# A nanobody against a YchJ family protein

The target is a YchJ family metal-binding protein from Gilvimarinus, or possibly one domain of it: MPLTAPINCPCGSGNATADCCGPLIFEGQSAPTAERLMRSRYTAHVVQAIDYLWQTWSVSSRNRTSKEAIDDWARSCHWLGLDILACEGGGADDDTGTVTFSARYQLGQQTHHHLEKSLFRRESGHWRYIDHCG

The starting binder is a nanobody of 118 residues: QVQLVESGGGLVQPGGSLRLSCVDSRSILIHYESNWYRQAPGKERELVAALGVSGRTKYADSVKGRFTISRDNAKNTVYLQMRDLKPEDTAVYYCNLLSGMRPGYNPWGQGTQVTVSS

Here is the predicted structure of the unmutated complex.
Amino acid sequence: MPLTAPINCPCGSGNATADCCGPLIFEGQSAPTAERLMRSRYTAHVVQAIDYLWQTWSVSSRNRTSKEAIDDWARSCHWLGLDILACEGGGADDDTGTVTFSARYQLGQQTHHHLEKSLFRRESGHWRYIDHCG
Amino acid sequence: QVQLVESGGGLVQPGGSLRLSCVDSRSILIHYESNWYRQAPGKERELVAALGVSGRTKYADSVKGRFTISRDNAKNTVYLQMRDLKPEDTAVYYCNLLSGMRPGYNPWGQGTQVTVSS
Repeated sequence: MPLTAPINCPCGSGNATADCCGPLIFEGQSAPTAERLMRSRYTAHVVQAIDYLWQTWSVSSRNRTSKEAIDDWARSCHWLGLDILACEGGGADDDTGTVTFSARYQLGQQTHHHLEKSLFRRESGHWRYIDHCG
Repeated sequence: QVQLVESGGGLVQPGGSLRLSCVDSRSILIHYESNWYRQAPGKERELVAALGVSGRTKYADSVKGRFTISRDNAKNTVYLQMRDLKPEDTAVYYCNLLSGMRPGYNPWGQGTQVTVSS
């Protein structure tokens, strides 16, 4: 666990980072559900774990972004929190699922709320972020 | 539904200048990397210029020093100022937005034709 990682998990689970997103981001554990992947991807933005964001992005969707765009975005935002609003599928035994969430951040001097319903799918046994849906 | 709309193309002689515009009616430019691409007949679409959320820029080697990307957030517009145009710059030019949070929101528009010939 890097020294710069927040002690409380930024994803808002109420757990310590070391017991929540940290093992997924820093210690090679696979997210067991789409929700856990979503939480870990939010935390990865906060801690600027760009390789983790890239690796958990669907291969089929990566040509519409870049590590540089992800890095620039994550570093430009001051992250304020995450709320998971709904999950459909995406459980440990599922191959697909969606997670609806609100991520809040400050960019410049304005506060923004990013509401998204995200599609997740297993690729080669691992949950991956596909794209927004709905 | 809402799409990026490119304009400002045309026929120009070598050495000439054009300014392309890309309008986003959604007022979301500050959240995205803004990119210009071009596609010549029979070739792959290629990145020409990128303007990051931070304001950092990146240019294809073939246009560096001749093209400038910028944006005007009040007008929801991204620009590509092209100077010293060459026949090899002939292409349809497209703008697109990239998000570090989600990849595939922005469909390609019709683009704007730039033709450089004597």

The site takes in a target helix bearing Ala69, Asp72 and Trp73, loop residues including Trp57, Arg64 and Thr65, and strands carrying Tyr105, Leu107, His112, His114 and the stretch from Tyr129 to His132. The nanobody meets it with three binding loops, CDR1, CDR2 and CDR3. Numbering runs sequentially along each chain and follows no antibody scheme.

Every structure and binding outcome here comes from computation, and none has been measured. Each step makes one swap in the running best and is compared with it.

## CDR1 and CDR3 around the target's Trp73

Step 1. Does the binder bind the target better with H31A, in CDR1?

Prediction: No, worse. In the starting design, the binder's His31 rests against the target's Trp73, Tyr105, Leu107 and His112, and hydrogen-bonds to that tyrosine. With alanine, the binder cannot be placed reliably, so there are no new contacts to read. A methyl group is probably too small to stand in for a ring among these bulky side chains. The starting design remains the running best.

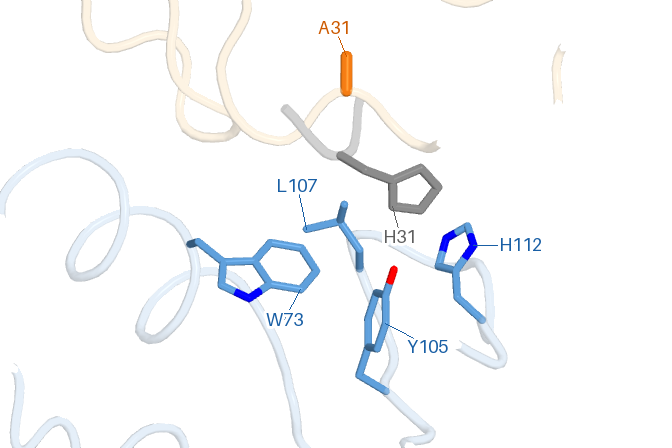
The H31A swap, with the old side chain in gray, the new one in orange, and target residues Trp73, Tyr105, Leu107 and His112 in blue. Here and below, any dashes link polar atoms that lie close in one sampled model; the description keeps to bonds found in a majority of the models.

Step 2. Does M101R, in CDR3, disrupt the binder's association with the target?

Prediction: No, association is promoted. The binder's Met101 lies against the target's Trp73, Trp79 and His114. Arginine keeps Trp73 and His114, gives up Trp79 and adds a hydrogen bond to the target's Tyr105. Its long stem and flat, polar tip plausibly suit an aromatic patch that also offers a hydroxyl group.

Elsewhere, the binder's Ser54 gains a backbone hydrogen bond to the target's Ser76, while binder Leu98 loses contact with target Arg64, and binder Arg102 with target His114 and Glu116. The benefit may therefore not be wholly local. M101R is carried forward.

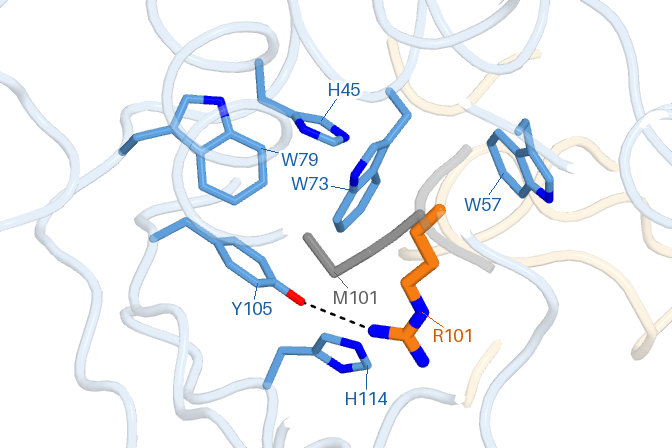
The M101R swap among target residues His45, Trp57, Trp73, Trp79, Tyr105 and His114.

Step 3. Does G100N, one position earlier in CDR3, weaken binding?

Prediction: Yes, it does. The binder's Gly100 only grazes the target's Trp57, Thr65, Ala69, Ile70 and Trp73, whereas asparagine presses against Ala69 and Trp73. Binder Arg101 gains a backbone hydrogen bond to target Tyr129, but binder Ser54 loses its bond to target Ser76. Closer contact need not mean a better fit: making room for a side chain here may shift the rest of the interface. Gly100 stays.

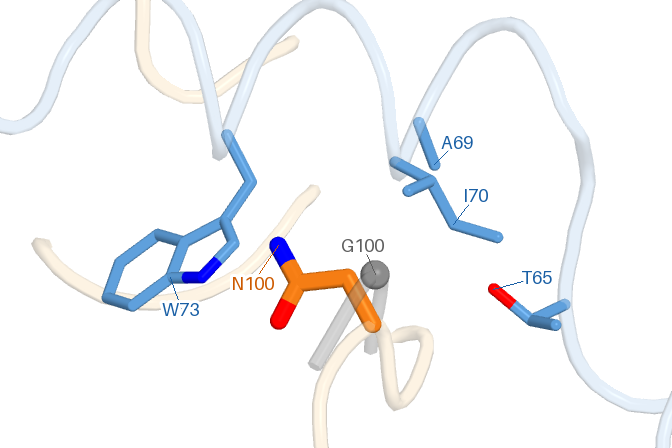
The G100N swap beside target residues Thr65, Ala69, Ile70 and Trp73.

Step 4. Is the H31F variant, changed in CDR1, predicted to strengthen or weaken binding to the target?

Prediction: It is expected to strengthen binding. In the running best, the binder's His31 touches the target's Tyr105 and His112 and hydrogen-bonds to the tyrosine. Phenylalanine cannot make that bond, and settles against the target's Trp73, Leu107 and His112. Read alongside the alanine result, this suggests that filling a largely hydrophobic patch with a ring matters more here than the hydrogen bond. H31F joins M101R in the running best.

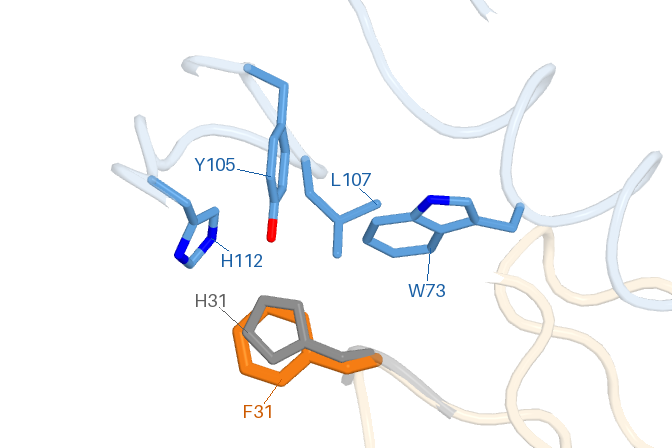
The H31F swap with target residues Trp73, Tyr105, Leu107 and His112.

Step 5. Does the binder bind the target better with R101Q, in CDR3?

Prediction: No, worse. Glutamine preserves arginine's contacts with the target's Trp73 and His114, but the hydrogen bond to the target's Tyr105 is gone. Although glutamine can donate hydrogen bonds, it is shorter and uncharged, so the position seems to need arginine's reach, its charge or both. Arg101 is kept.

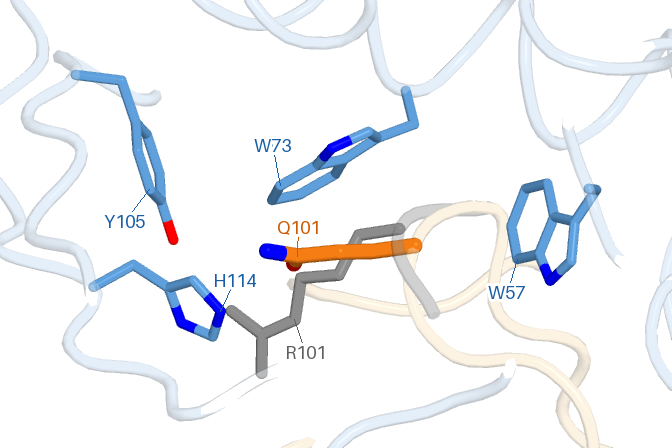
The R101Q swap near target residues Trp57, Trp73, Tyr105 and His114.

Step 6. Does R101M, which restores the starting residue, disrupt association with the target?

Prediction: Yes, association is severely disrupted. The binder's Arg101 lies along the target's Trp73 and His114 and bonds to its Tyr105, while the methionine variant yields no trustworthy arrangement of the complex. Losing the polar tip may contribute. Yet methionine does sit at the interface in the starting design, which has His31 in place of Phe31, so its effect may depend on the rest of the binder. The contacts do not explain the size of the drop. The running best is unchanged.

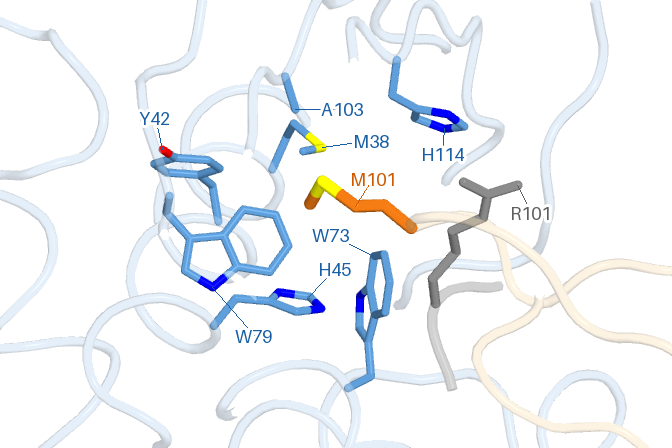
The R101M swap with target residues Met38, Tyr42, His45, Trp73, Trp79, Ala103 and His114.

## CDR3 and the neighbouring CDR2

Step 7. Does P103Y, in CDR3, weaken binding?

Prediction: Yes, it does. The binder's Pro103 nestles among the target's Trp57, Ser61, Arg64, Tyr129 and Asp131. Tyrosine still touches Arg64 and Asp131, adding a hydrogen bond to the former and a backbone hydrogen bond to the latter, but it loses Trp57, Ser61 and Tyr129. The new bonds apparently do not make up for the fit of proline's compact ring, which may also steady the loop by restricting its backbone. Pro103 stays.

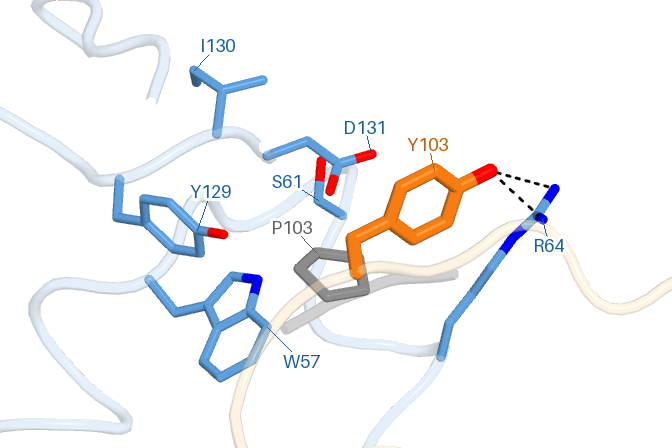
The P103Y swap among target residues Trp57, Ser61, Arg64, Tyr129, Ile130 and Asp131.

Step 8. Is the G100D variant, changed in CDR3, predicted to strengthen or weaken binding?

Prediction: It is expected to weaken binding greatly. The binder's Gly100 brushes a mostly nonpolar surface that includes the target's Trp57, Ala69, Ile70 and Trp73. With aspartate, the binder's position becomes too uncertain to assign contacts. Asparagine, of similar size, is already unfavorable here, and aspartate probably adds the cost of taking a negative charge out of water. Glycine is retained.

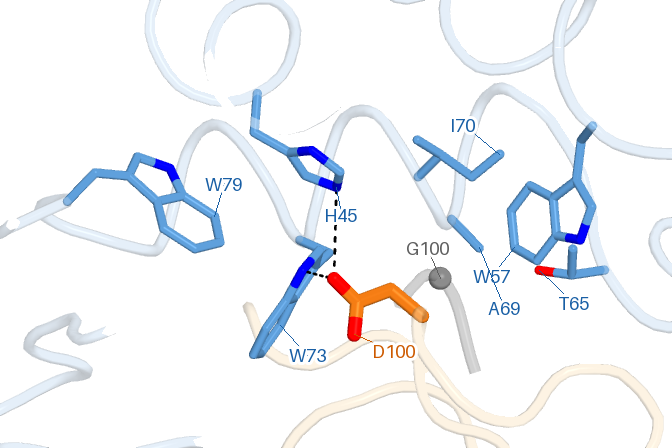
The G100D swap with target residues His45, Trp57, Thr65, Ala69, Ile70, Trp73 and Trp79.

Step 9. Does the binder bind the target better with G52A, in CDR2?

Prediction: No, about the same. Glycine and alanine alike make only glancing contact with the target's Asp72. Farther off, binder Gly104 gains a backbone hydrogen bond to target Arg64, and binder Val53 loses contact with target Ser76. The extra methyl group seems to be tolerated without finding anything useful to do. The running best keeps Gly52.

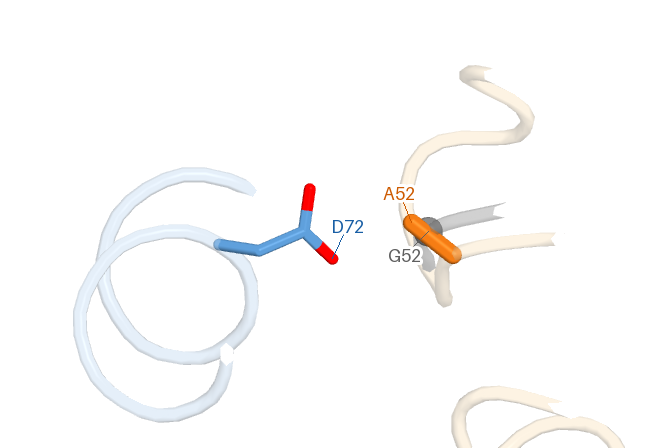
The G52A swap next to target residue Asp72.

Step 10. Does R101I, in CDR3, disrupt the binder's association with the target?

Prediction: Yes, and by a wide margin. Arginine's contacts with the target's Trp73, His114 and Tyr105 give way to a complex with no dependable geometry. Isoleucine is short, branches close to the backbone and has no side-chain hydrogen-bond donor. Together with the methionine result, this suggests that hydrophobicity alone does not satisfy the position, however aromatic its surroundings. Arg101 remains.

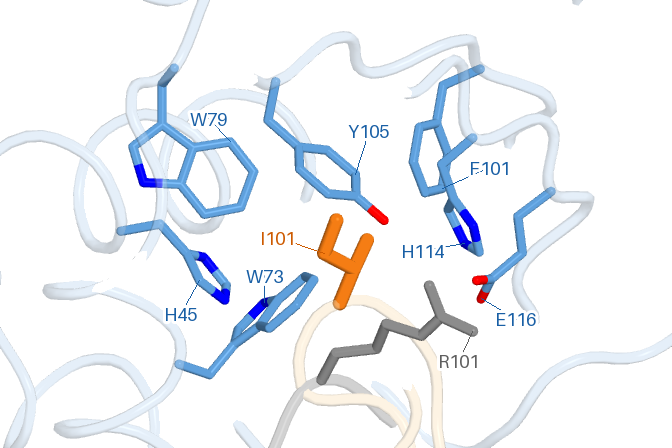
The R101I swap among target residues His45, Trp73, Trp79, Phe101, Tyr105, His114 and Glu116.

## CDR3 along the target's loop and strands

Step 11. Does L98A weaken binding?

Prediction: Yes, greatly. The binder's Leu98 leans on the target's Thr65 and Ala69, where the loop leads into the helix. Alanine keeps no consistent contact with the target. Leucine probably supplies the length and nonpolar bulk needed to cover these small side chains, and it may brace CDR3 as well. Leu98 is kept.

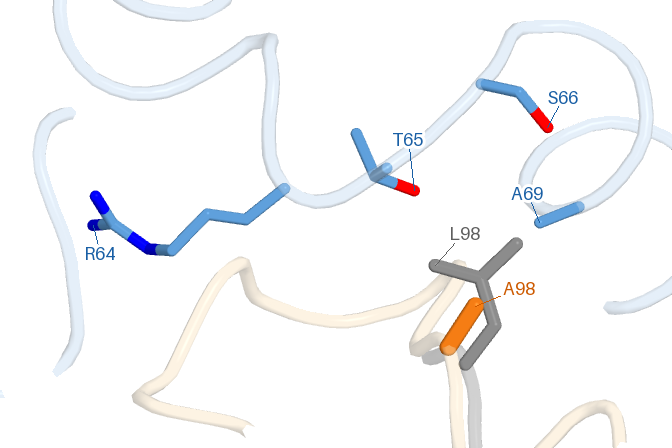
The L98A swap beside target residues Arg64, Thr65, Ser66 and Ala69.

Step 12. Is the G104S variant predicted to strengthen or weaken binding to the target?

Prediction: It is expected to strengthen binding. The binder's Gly104 hardly reaches the target's Arg64. Serine hydrogen-bonds to the backbone of Arg64 through both its own backbone and its side chain. Next door, the binder's own Tyr105 now rests against the target's Arg64 and Asp131 and hydrogen-bonds to Asp131. A small hydroxyl side chain suits exposed loop backbone, and anchoring it there may bring the neighbouring tyrosine into place. G104S is carried forward with H31F and M101R.

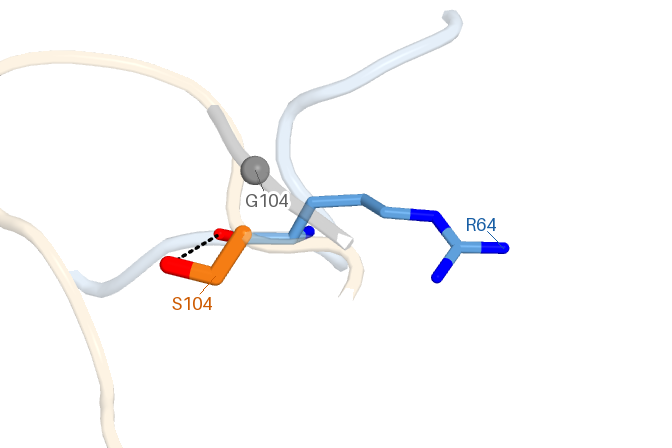
The G104S swap next to target residue Arg64.

Step 13. Does the binder bind the target better with R102L?

Prediction: No, worse. The binder's Arg102 forms a salt bridge with the target's Glu116 and lies against its His132. Leucine keeps the histidine contact but has no charge to pair with the glutamate. The binder's Tyr105 also stops packing against the target's Asp131. The missing salt bridge is the likeliest cause, though the tyrosine may share in it. Arg102 stays.

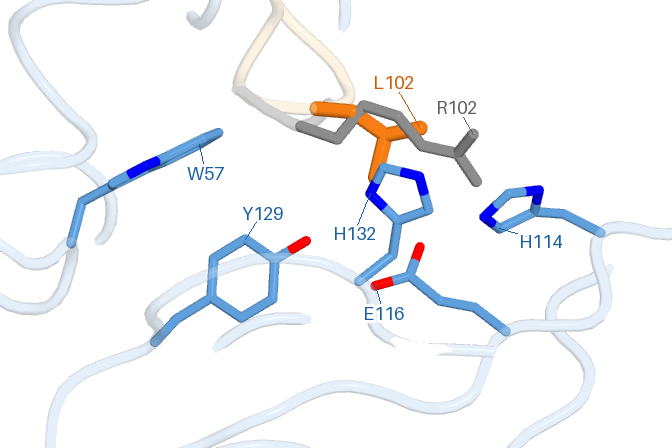
The R102L swap with target residues Trp57, His114, Glu116, Tyr129 and His132.

Step 14. Does P103S disrupt association with the target?

Prediction: Yes, association is disrupted. Serine hydrogen-bonds to the target's Trp57 and the backbone of its Ile130, and still touches Asp131, but it lacks proline's snug fit against Trp57, Ser61, Arg64 and Tyr129. Binder Ser104 also loses its backbone-to-backbone bond with target Arg64, and binder Tyr105 lets go of target Asp131. Both a large and a small replacement add hydrogen bonds here yet fare worse, which points to proline's shape and rigidity as its contribution. Pro103 is retained.

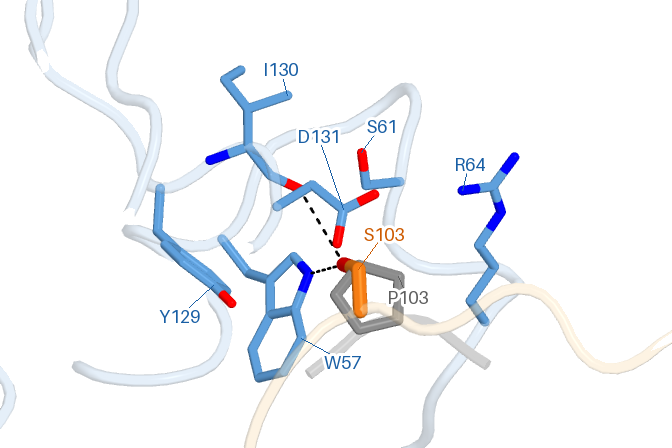
The P103S swap among target residues Trp57, Ser61, Arg64, Tyr129, Ile130 and Asp131.

Step 15. Does S99Q weaken binding?

Prediction: Yes, by a great deal. The binder's Ser99 makes a backbone hydrogen bond to the target's Thr65, and the glutamine variant finds no convincing place on the target. Glutamine could in principle make the same backbone bond, so the contacts do not explain the result. One possibility is that the small serine helps CDR3 hold its shape. Ser99 stays.

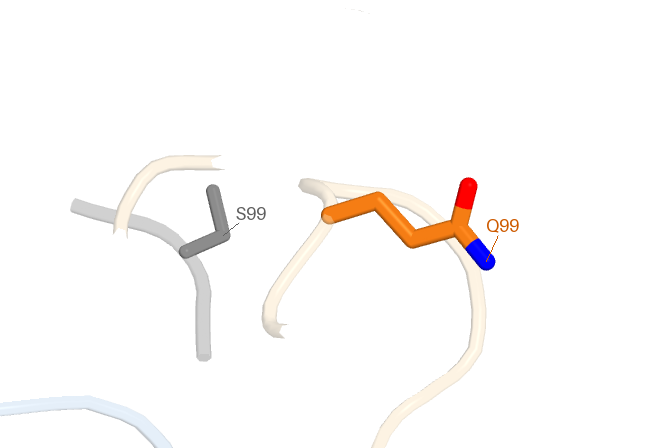
The S99Q swap, with the variant laid onto the earlier design's pose and no target residue near enough to draw.

## The whole interface

The best design overall carries H31F, M101R and G104S: QVQLVESGGGLVQPGGSLRLSCVDSRSILIFYESNWYRQAPGKERELVAALGVSGRTKYADSVKGRFTISRDNAKNTVYLQMRDLKPEDTAVYYCNLLSGRRPSYNPWGQGTQVTVSS

It is predicted to bind far better than the starting nanobody, and its interface is modelled with confidence.

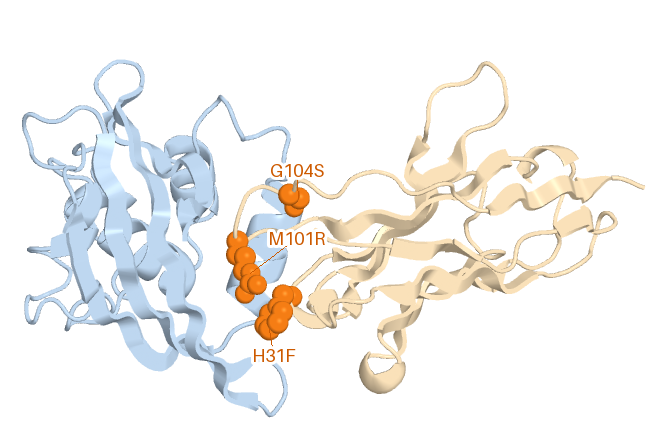
The whole final complex, with the target in pale blue, the binder in pale orange and the side chains changed by H31F, M101R and G104S as orange spheres.

## What this target wants from a binder

Around the target's Trp73, the predictions favor a nonpolar aromatic ring at binder position 31 and arginine at 101, which both lies against the target's rings and reaches its Tyr105. They also favor arginine at binder position 102, opposite the target's Glu116.

Along the target's loop, they favor a bulky aliphatic residue at binder position 98, serine at 99, glycine at 100 and proline at 103. Serine at 104 engages the target's backbone, with the binder's Tyr105 alongside. In CDR2, the binder's Val53, Ser54 and Arg56 hold the target's Asp72 through hydrogen bonding and charge pairing, although no step tests them.

The predictions disfavor trimming binder positions 31 or 98 to alanine, lengthening 99 to glutamine, adding bulk or negative charge at 100, and replacing Arg101 or Arg102 with a neutral residue. They also argue against trading Pro103's close fit for extra hydrogen bonds.